Designing a minibinder for a halobacterial GIY-YIG nuclease family protein

The starting design is a 90-residue minibinder that lays its strands against a helical stretch and nearby loops of its target, a GIY-YIG nuclease family protein from Halobacteria. Every structure and outcome here is computed, and none is measured.

Target sequence: MSLEWSEPYRLAERLDADPPDTGVYRIWYEEQDSTLAYIGESSNIPSRLYNHEQTFGEQGLFAYAERGDLDASHKRQEIETDLIGAYYIETKQAPLAQFGHTDRVPP

Starting binder: GLDLSSESFKKLSKELKSKDSFSDKDVKKIAKKISKIIKKIRGKNEIMSFKVGKRTFKVASMPEGVFFLYFIDKDGEQRAIKLNKYIKYQ

In silico complex, binder last:
């Protein structure tokens, strides 16, 4: 897929980044810039980044890729899954916080 | 066990076809291979490959109990499908 990623911004400075509403985003820690912490999608990225600041703190960085053309959540979720899969194949690990206590499928 | 029910197979088929052009025969073969591989790699941090026709696929088991299918589509794009919702334990 063709994505145009933004420059990195601190989660704490997300208002200055003026992120778009709709698209995909990725989060990592400044001290571990070769390792992703989280990959997500949203129709309200600013709201999601506000919540992620609480999780990742002052060391959290993010970048986004706008996809305002994708109104349907399942289409954005397909991109998110593609990104997670590609990351895992390349690095042999999931993003550090990707599957913590969030939305796991039961056995 | 780790079987794809007929309902889960139908849903997996739809998701596969949303990401690339697959025949019904190929989808059936893909689903069989996925089921066999998950039994081998569940509980491990491991990736196992298989082929259907000339196409190569990978099934990955992540430490958090997440499984996904990975492949390169016919346009060269990296695609993945999270498998967990299609896998039923008995």
């Amino acid at each position: 897929m063709s994505l145009e990623w933004s420059e990195p911004y601190r989660l704490a400075e997300r208002l200055d980044a003026d992120p778009p509403d709709t698209g995909v985003y990725r989060i990592w820690y400044e001290e571990q810039d070769s390792t992703l912490a989280y990959i997500g999608e949203s129709s309200n990225i600013p709201s999601r980044l506000y919540n992620h600041e609480q999780t990742f703190g002052e060391q959290g960085l993010f970048a986004y890729a706008e996809r305002g053309d994708l109104d349907a959540s399942h289409k954005r979720q397909e991109i998110e899954t593609d990104l997670i899969g590609a990351y895992y194949i390349e690095t042999k690990q999931a993003p550090l916080a990707q599957f913590g206590h969030t939305d796991r499928v039961p056995p | 066990g780790l079987d794809l029910s007929s309902e889960s197979f139908k849903k997996l088929s739809k998701e596969l076809k949303s990401k690339d052009s697959f025949s019904d025969k190929d989808v059936k073969k893909i689903a069989k291979k996925i089921s066999k591989i998950i039994k081998k790699i569940r509980g491990k941090n491991e990736i196992m490959s298989f082929k259907v026709g000339k196409r190569t696929f990978k099934v990955a088991s992540m430490p958090e109990g997440v499984f996904f299918l990975y492949f390169i589509d016919k346009d060269g794009e990296q695609r993945a499908i999270k498998l967990n919702k299609y896998i039923k334990y008995q």

Binder residues Ile47, Lys58, Ala60, Met62 and Tyr70 gather around target Tyr88 and Ile89, while the binder's Met62, Glu64 and Val66 meet target Phe99. Binder Lys19 and Arg79 form salt bridges with target Asp82. Below, residues are the binder's unless marked as the target's, and each design is built on the best so far, the incumbent.

Q: Is N45T/M62F an upgrade over the starting design for binding?

A: No, it is a large predicted downgrade. Loop residue Asn45 hydrogen-bonds to target Tyr88 and the backbone of target Lys92, and Met62 in strand 2 rests against target Tyr88 and Phe99. The variant has no reliable placement. A shorter threonine or a rigid phenylalanine may fit poorly.

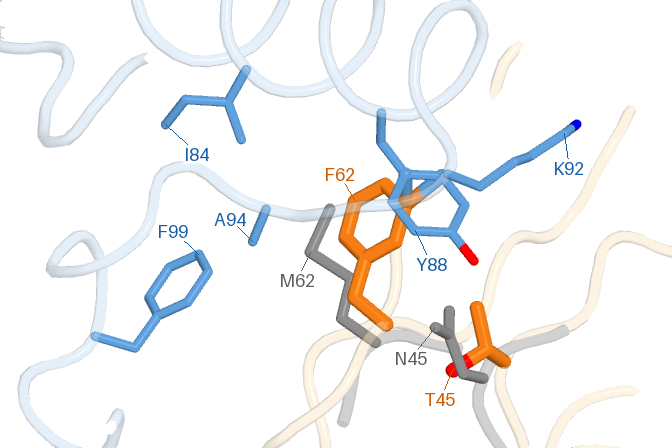
N45T/M62F near target Tyr88, Lys92 and Phe99, with old side chains gray, new ones orange and target residues blue. Dashes in these pictures mark polar contacts in a single prediction; the description keeps to bonds found in a majority of the models.

Q: Could you say whether Y70W/A80K is favorable for binding?

A: No, it is predicted to be very unfavorable, and the pose becomes uncertain. Tyr70 in strand 3 covers target Ala86 and Ile89. Ala80 in strand 4 touches target Thr81 and hydrogen-bonds through its backbone to target Asp82. Both replacements are larger and may crowd the helix.

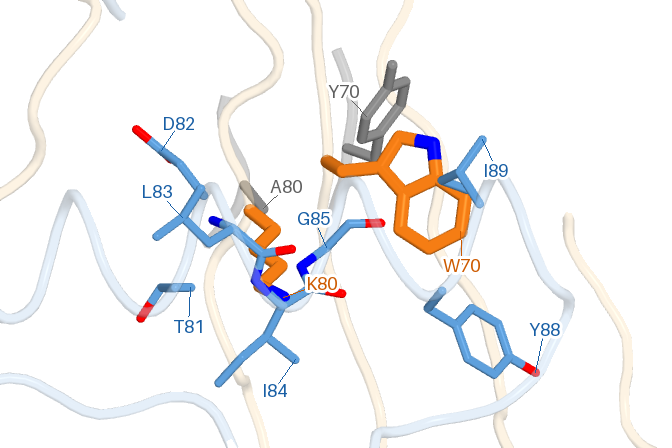
Y70W/A80K overlaid on the incumbent's pose, near target Thr81, Asp82 and Ile89.

Q: Should E77R/A80L be considered a downgrade from the incumbent?

A: Yes, a large predicted downgrade, with no dependable docking. Glu77 in strand 4 hydrogen-bonds to the backbone of target Met1. Arginine reverses its charge, while leucine adds bulk beside target Thr81, and either could be responsible.

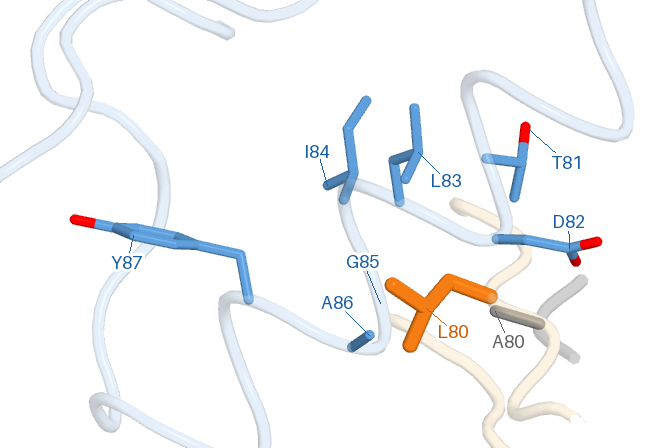
A80L overlaid on the incumbent's pose, near target Thr81 and Asp82.

Q: What is the impact of E46Y/Y89F on binding strength?

A: Predicted strength decreases sharply. Glu46 in strand 1 only grazes target Tyr88, whereas Tyr46 makes a backbone hydrogen bond to it. However, loop residue 89 loses its hold on target Pro107, and Lys19 loses its packing on target Glu78 and its salt bridge. These losses may outweigh the new bond.

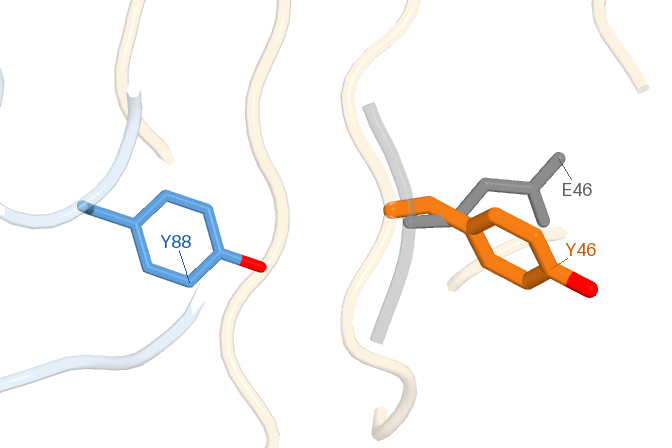
E46Y beside target Tyr88.

Q: What does N45D/Y70N do to affinity for the target?

A: It raises predicted affinity, and this design becomes the incumbent. Asp45 gives up the bond to target Lys92 but now packs against target Tyr88 as well as hydrogen-bonding to it. The smaller Asn70 leaves target Ala86 and keeps target Ile89. The pose shifts, bringing Met62 onto target Ile84 and costing Lys19 its packing and salt bridge. The strands may sit better this way, though neither substitution can be credited alone.

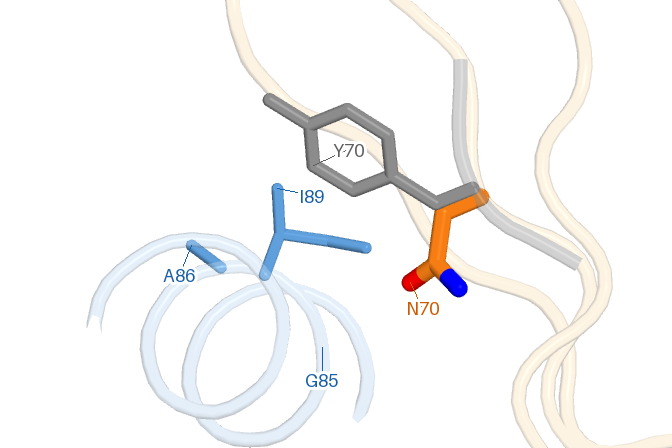
Y70N beside target Gly85, Ala86 and Ile89.

Q: Is K58I/P63L an upgrade over the incumbent?

A: No, it is a steep predicted downgrade, without a trustworthy pose. Lys58 in strand 2 lies against target Ile89, and loop residue Pro63 against target Ala94. Branched isoleucine may not reproduce lysine's reach, or leucine may suit the loop poorly.

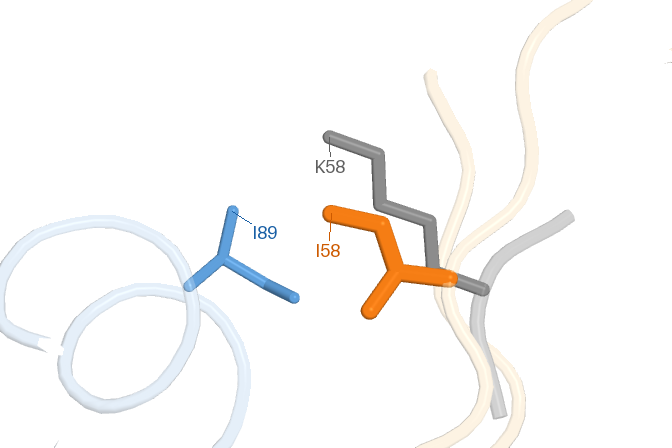
K58I overlaid on the incumbent's pose, beside target Ile89.

Q: Is E15K/P63K a favorable change for binding?

A: Yes, it is predicted to be favorable, and both substitutions carry forward. Position 15 in helix 1 has no lasting target contact before or after. Lys63 trades proline's contact with target Ala94 for packing against target Arg104, despite their like charges. Asp45 loses its hydrogen bond to target Tyr88, and Met62 leaves target Ile84. A more flexible loop may help, but the contacts do not clearly explain the gain.

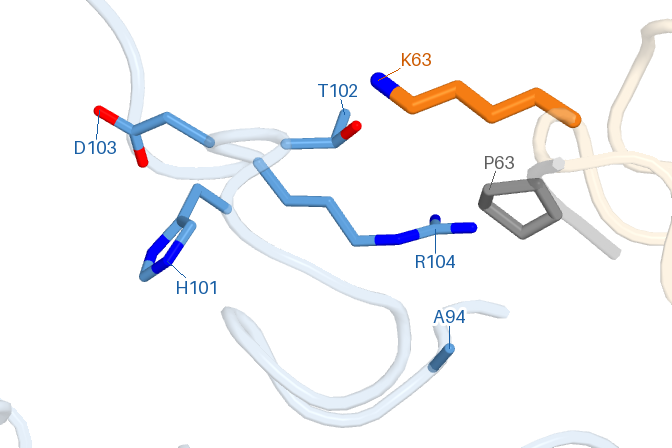
P63K near target Ala94 and Arg104.

Q: Should K58E/E77H count as a downgrade?

A: Yes, a severe one in the prediction, which cannot place the binder with confidence. Glutamate puts a shorter, acidic side chain where Lys58 meets the nonpolar target Ile89. Histidine may also fail to replace Glu77's bond to the backbone of target Met1.

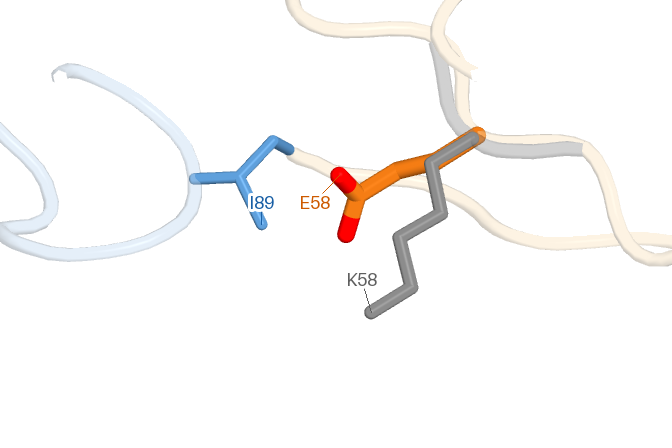
K58E overlaid on the incumbent's pose, beside target Ile89.

Q: How does I47Q/M62Y affect binding strength?

A: Expected strength falls greatly, and no clear binding arrangement emerges. Ile47 in strand 1 nestles against target Tyr88, Ile89 and Lys92, while Met62 spans target Tyr88 and Phe99. Polar glutamine may weaken this largely hydrophobic patch, and tyrosine, like phenylalanine earlier, may be too stiff to replace methionine.

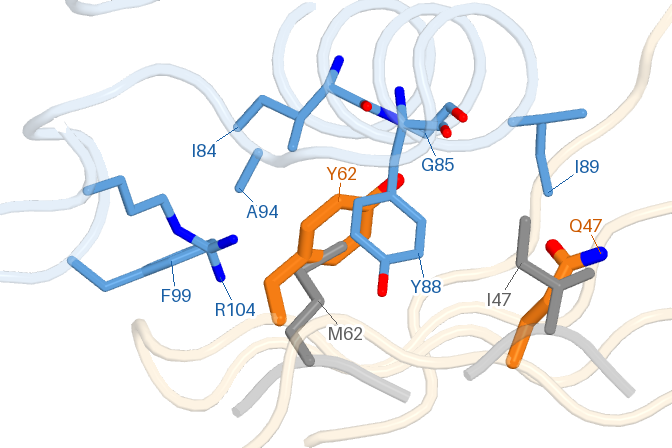
I47Q/M62Y overlaid on the incumbent's pose, near target Tyr88, Ile89 and Phe99.

Q: What does K63L/E64P do to affinity?

A: It lowers predicted affinity greatly and leaves the pose in doubt. In the incumbent, Lys63 leans on target Arg104, while Glu64 forms a salt bridge with that arginine and touches target Phe99. Proline removes the acid and restricts the loop, though leucine at 63 may share the blame.

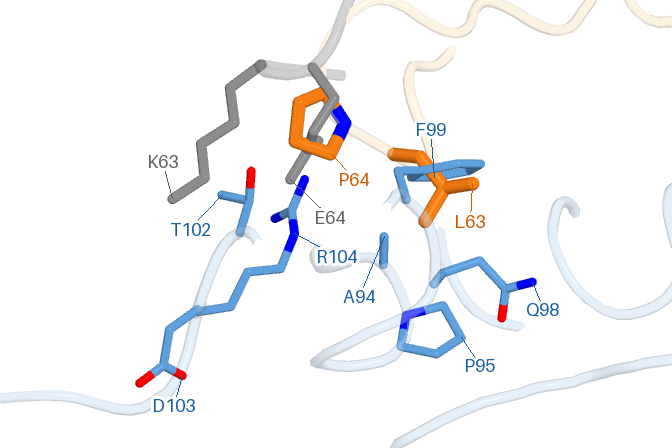
K63L/E64P overlaid on the incumbent's pose, near target Phe99 and Arg104.

Q: Is V66I/F68L an upgrade for binding?

A: No, it is a predicted sideways move, so the incumbent stays. In strand 3, Ile66 touches target Phe99 just as valine does. Phe68 covers target Thr81, Ile84 and Gly85, of which leucine keeps only the isoleucine. These sites appear to tolerate modest changes that remain hydrophobic.

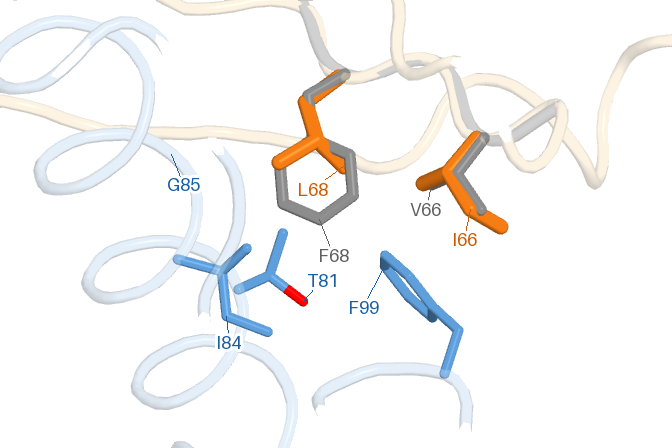
V66I/F68L near target Thr81, Ile84, Gly85 and Phe99.

Q: Could you say whether L12I/D73K favors binding?

A: Yes, it is predicted to be favorable and gives the new incumbent. Neither position 12 in helix 1 nor position 73 in strand 3 touches the target consistently, before or after. Elsewhere, Met62 gains target Ala94, and Arg79 stops packing on target Asp82 but keeps the salt bridge. The contacts leave this gain unexplained.

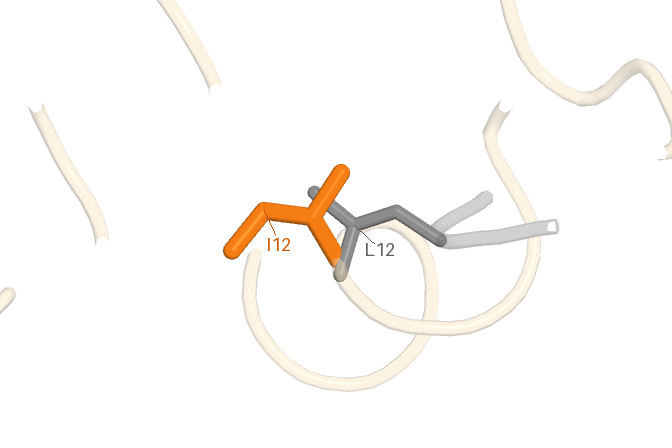
L12I, with no target residue near enough to draw.

Q: Should S61L/F68Q be considered a downgrade?

A: Yes, a large predicted downgrade. Leu61 in strand 2 keeps serine's backbone bond to target Tyr88, but Gln68 only brushes target Thr81, Ile84 and Gly85. Asp45 loses its packing on target Tyr88 and the salt bridge it now makes with target Arg104, and Glu46 loses a backbone bond to target Tyr88. New contacts from Met62 to target Ile84 and Lys82 to target Thr81 apparently cannot compensate.

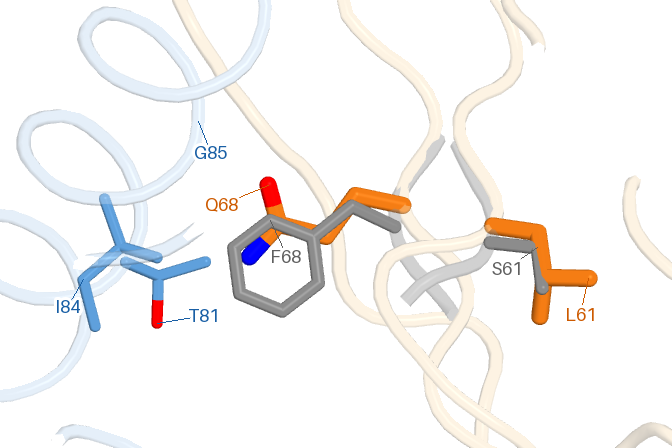
S61L/F68Q with target Thr81, Ile84 and Gly85.

Q: What is the impact of D45E/E64N on binding strength?

A: Computed strength decreases sharply. Glu45 makes only a backbone bond to target Tyr88. Asn64 still touches target Phe99 and bonds to its backbone, but loses glutamate's hydrogen bond to target Thr102. Both salt bridges to target Arg104 disappear, along with Lys63's packing there. Since Glu45 is still acidic, geometry probably matters as well as charge.

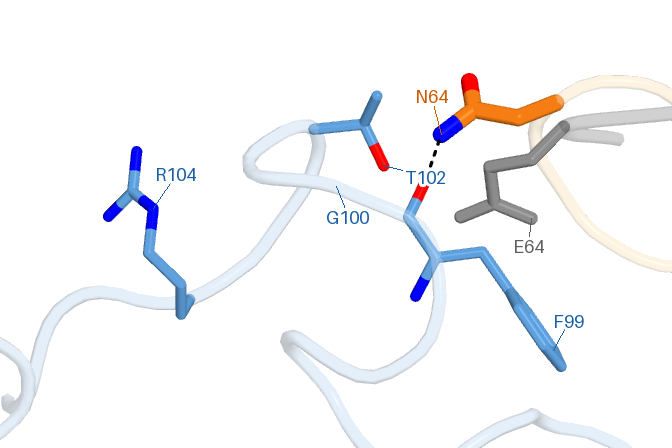
E64N near target Phe99, Thr102 and Arg104.

Q: What does V66N/A80F do to affinity?

A: It lowers modelled affinity greatly. Phe80 keeps alanine's contacts and spreads onto target Asp82, Gly85, Ala86 and Ile89, while Arg79 gains a salt bridge to target Glu78. Asn66 stays against target Phe99, but is polar. Asp45 loses target Tyr88 and Arg104, and Ile47 loses target Lys92, so the added contact may come at the expense of more valuable ones.

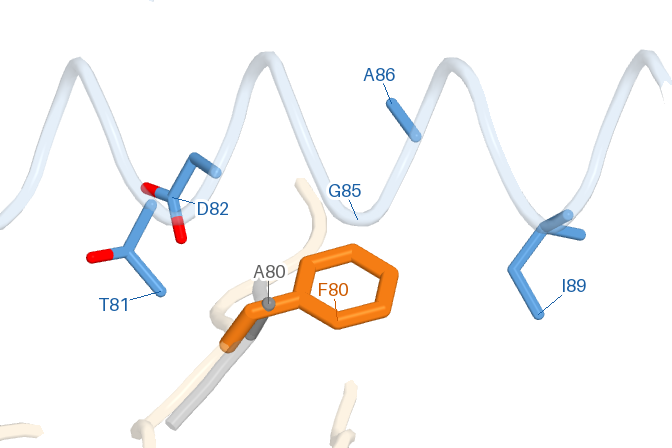
A80F beside target Thr81, Asp82, Gly85, Ala86 and Ile89.

Q: Is E64V/R79Y an upgrade over the incumbent?

A: No, it is a large predicted downgrade. Val64 keeps target Phe99 but loses target Thr102 and Arg104. In strand 4, Tyr79 merely rests on target Asp82 where arginine forms a salt bridge. Asp45 and Glu46 lose their contacts too. Neutral packing seems a poor replacement for these charge pairs.

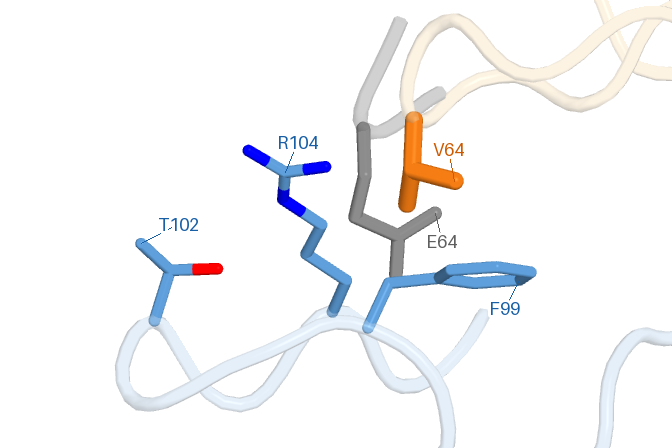
E64V near target Phe99, Thr102 and Arg104.

Q: Is D45H/K58F a favorable change for binding?

A: No, it is predicted to be strongly unfavorable. Phe58 preserves the contact with target Ile89, but His45 scarcely reaches target Tyr88 and has no salt bridge to target Arg104. Lys63 moves from that arginine to target Phe99, which Glu64 releases. Losing the acid may unsettle this region, although its effect is not isolated.

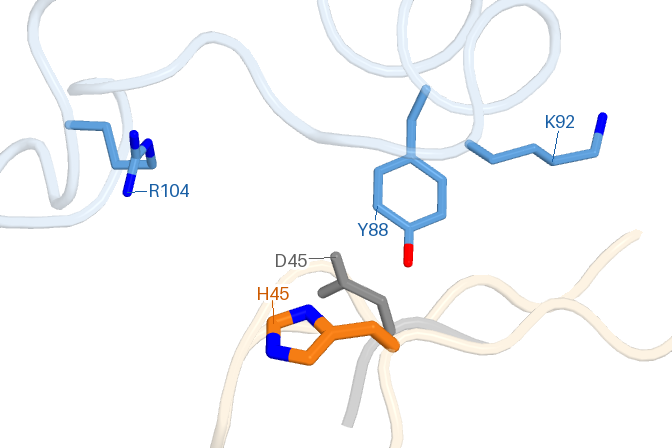
D45H near target Tyr88, Lys92 and Arg104.

The best design carries L12I/E15K/N45D/P63K/Y70N/D73K. It is predicted to bind far better than the start, with a confidently modelled interface.

Final binder: GLDLSSESFKKISKKLKSKDSFSDKDVKKIAKKISKIIKKIRGKDEIMSFKVGKRTFKVASMKEGVFFLNFIKKDGEQRAIKLNKYIKYQ

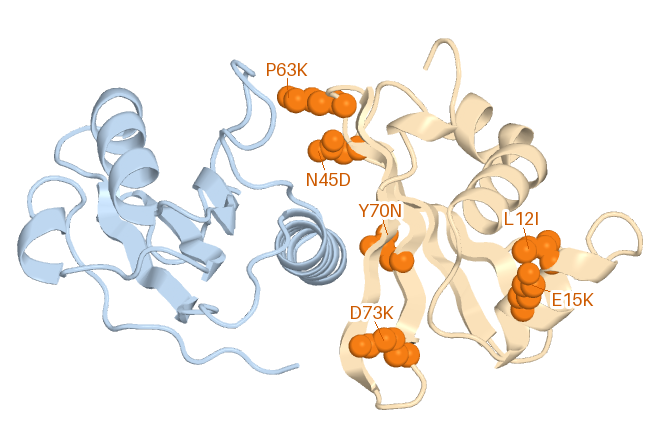
The final complex, with the target pale blue, the binder pale orange and side chains that differ from the start as orange spheres.

The predictions favor nonpolar packing over target Tyr88, Ile89 and Phe99, supplied by Ile47, Ala60, a flexible Met62, Val66 and the long chain of Lys58. Backbone bonds from positions 46 and 61 also hold target Tyr88. Position 68 suits a hydrophobic side chain against target Ile84, and leucine there is tolerated together with isoleucine at 66.

Around this patch, they favor Asp45 and Glu64 paired with target Arg104, Lys63 alongside, Arg79 paired with target Asp82, and Glu77 at target Met1. A small Ala80 and a compact Asn70 suit the target's helix.

The predictions disfavor designs with bulk at 80, aromatic rings at 62, leucine at 63, polar residues at 47, 66 or 68, or disrupted salt bridges to target Arg104. Because the substitutions come in pairs, each preference at a single position remains an inference.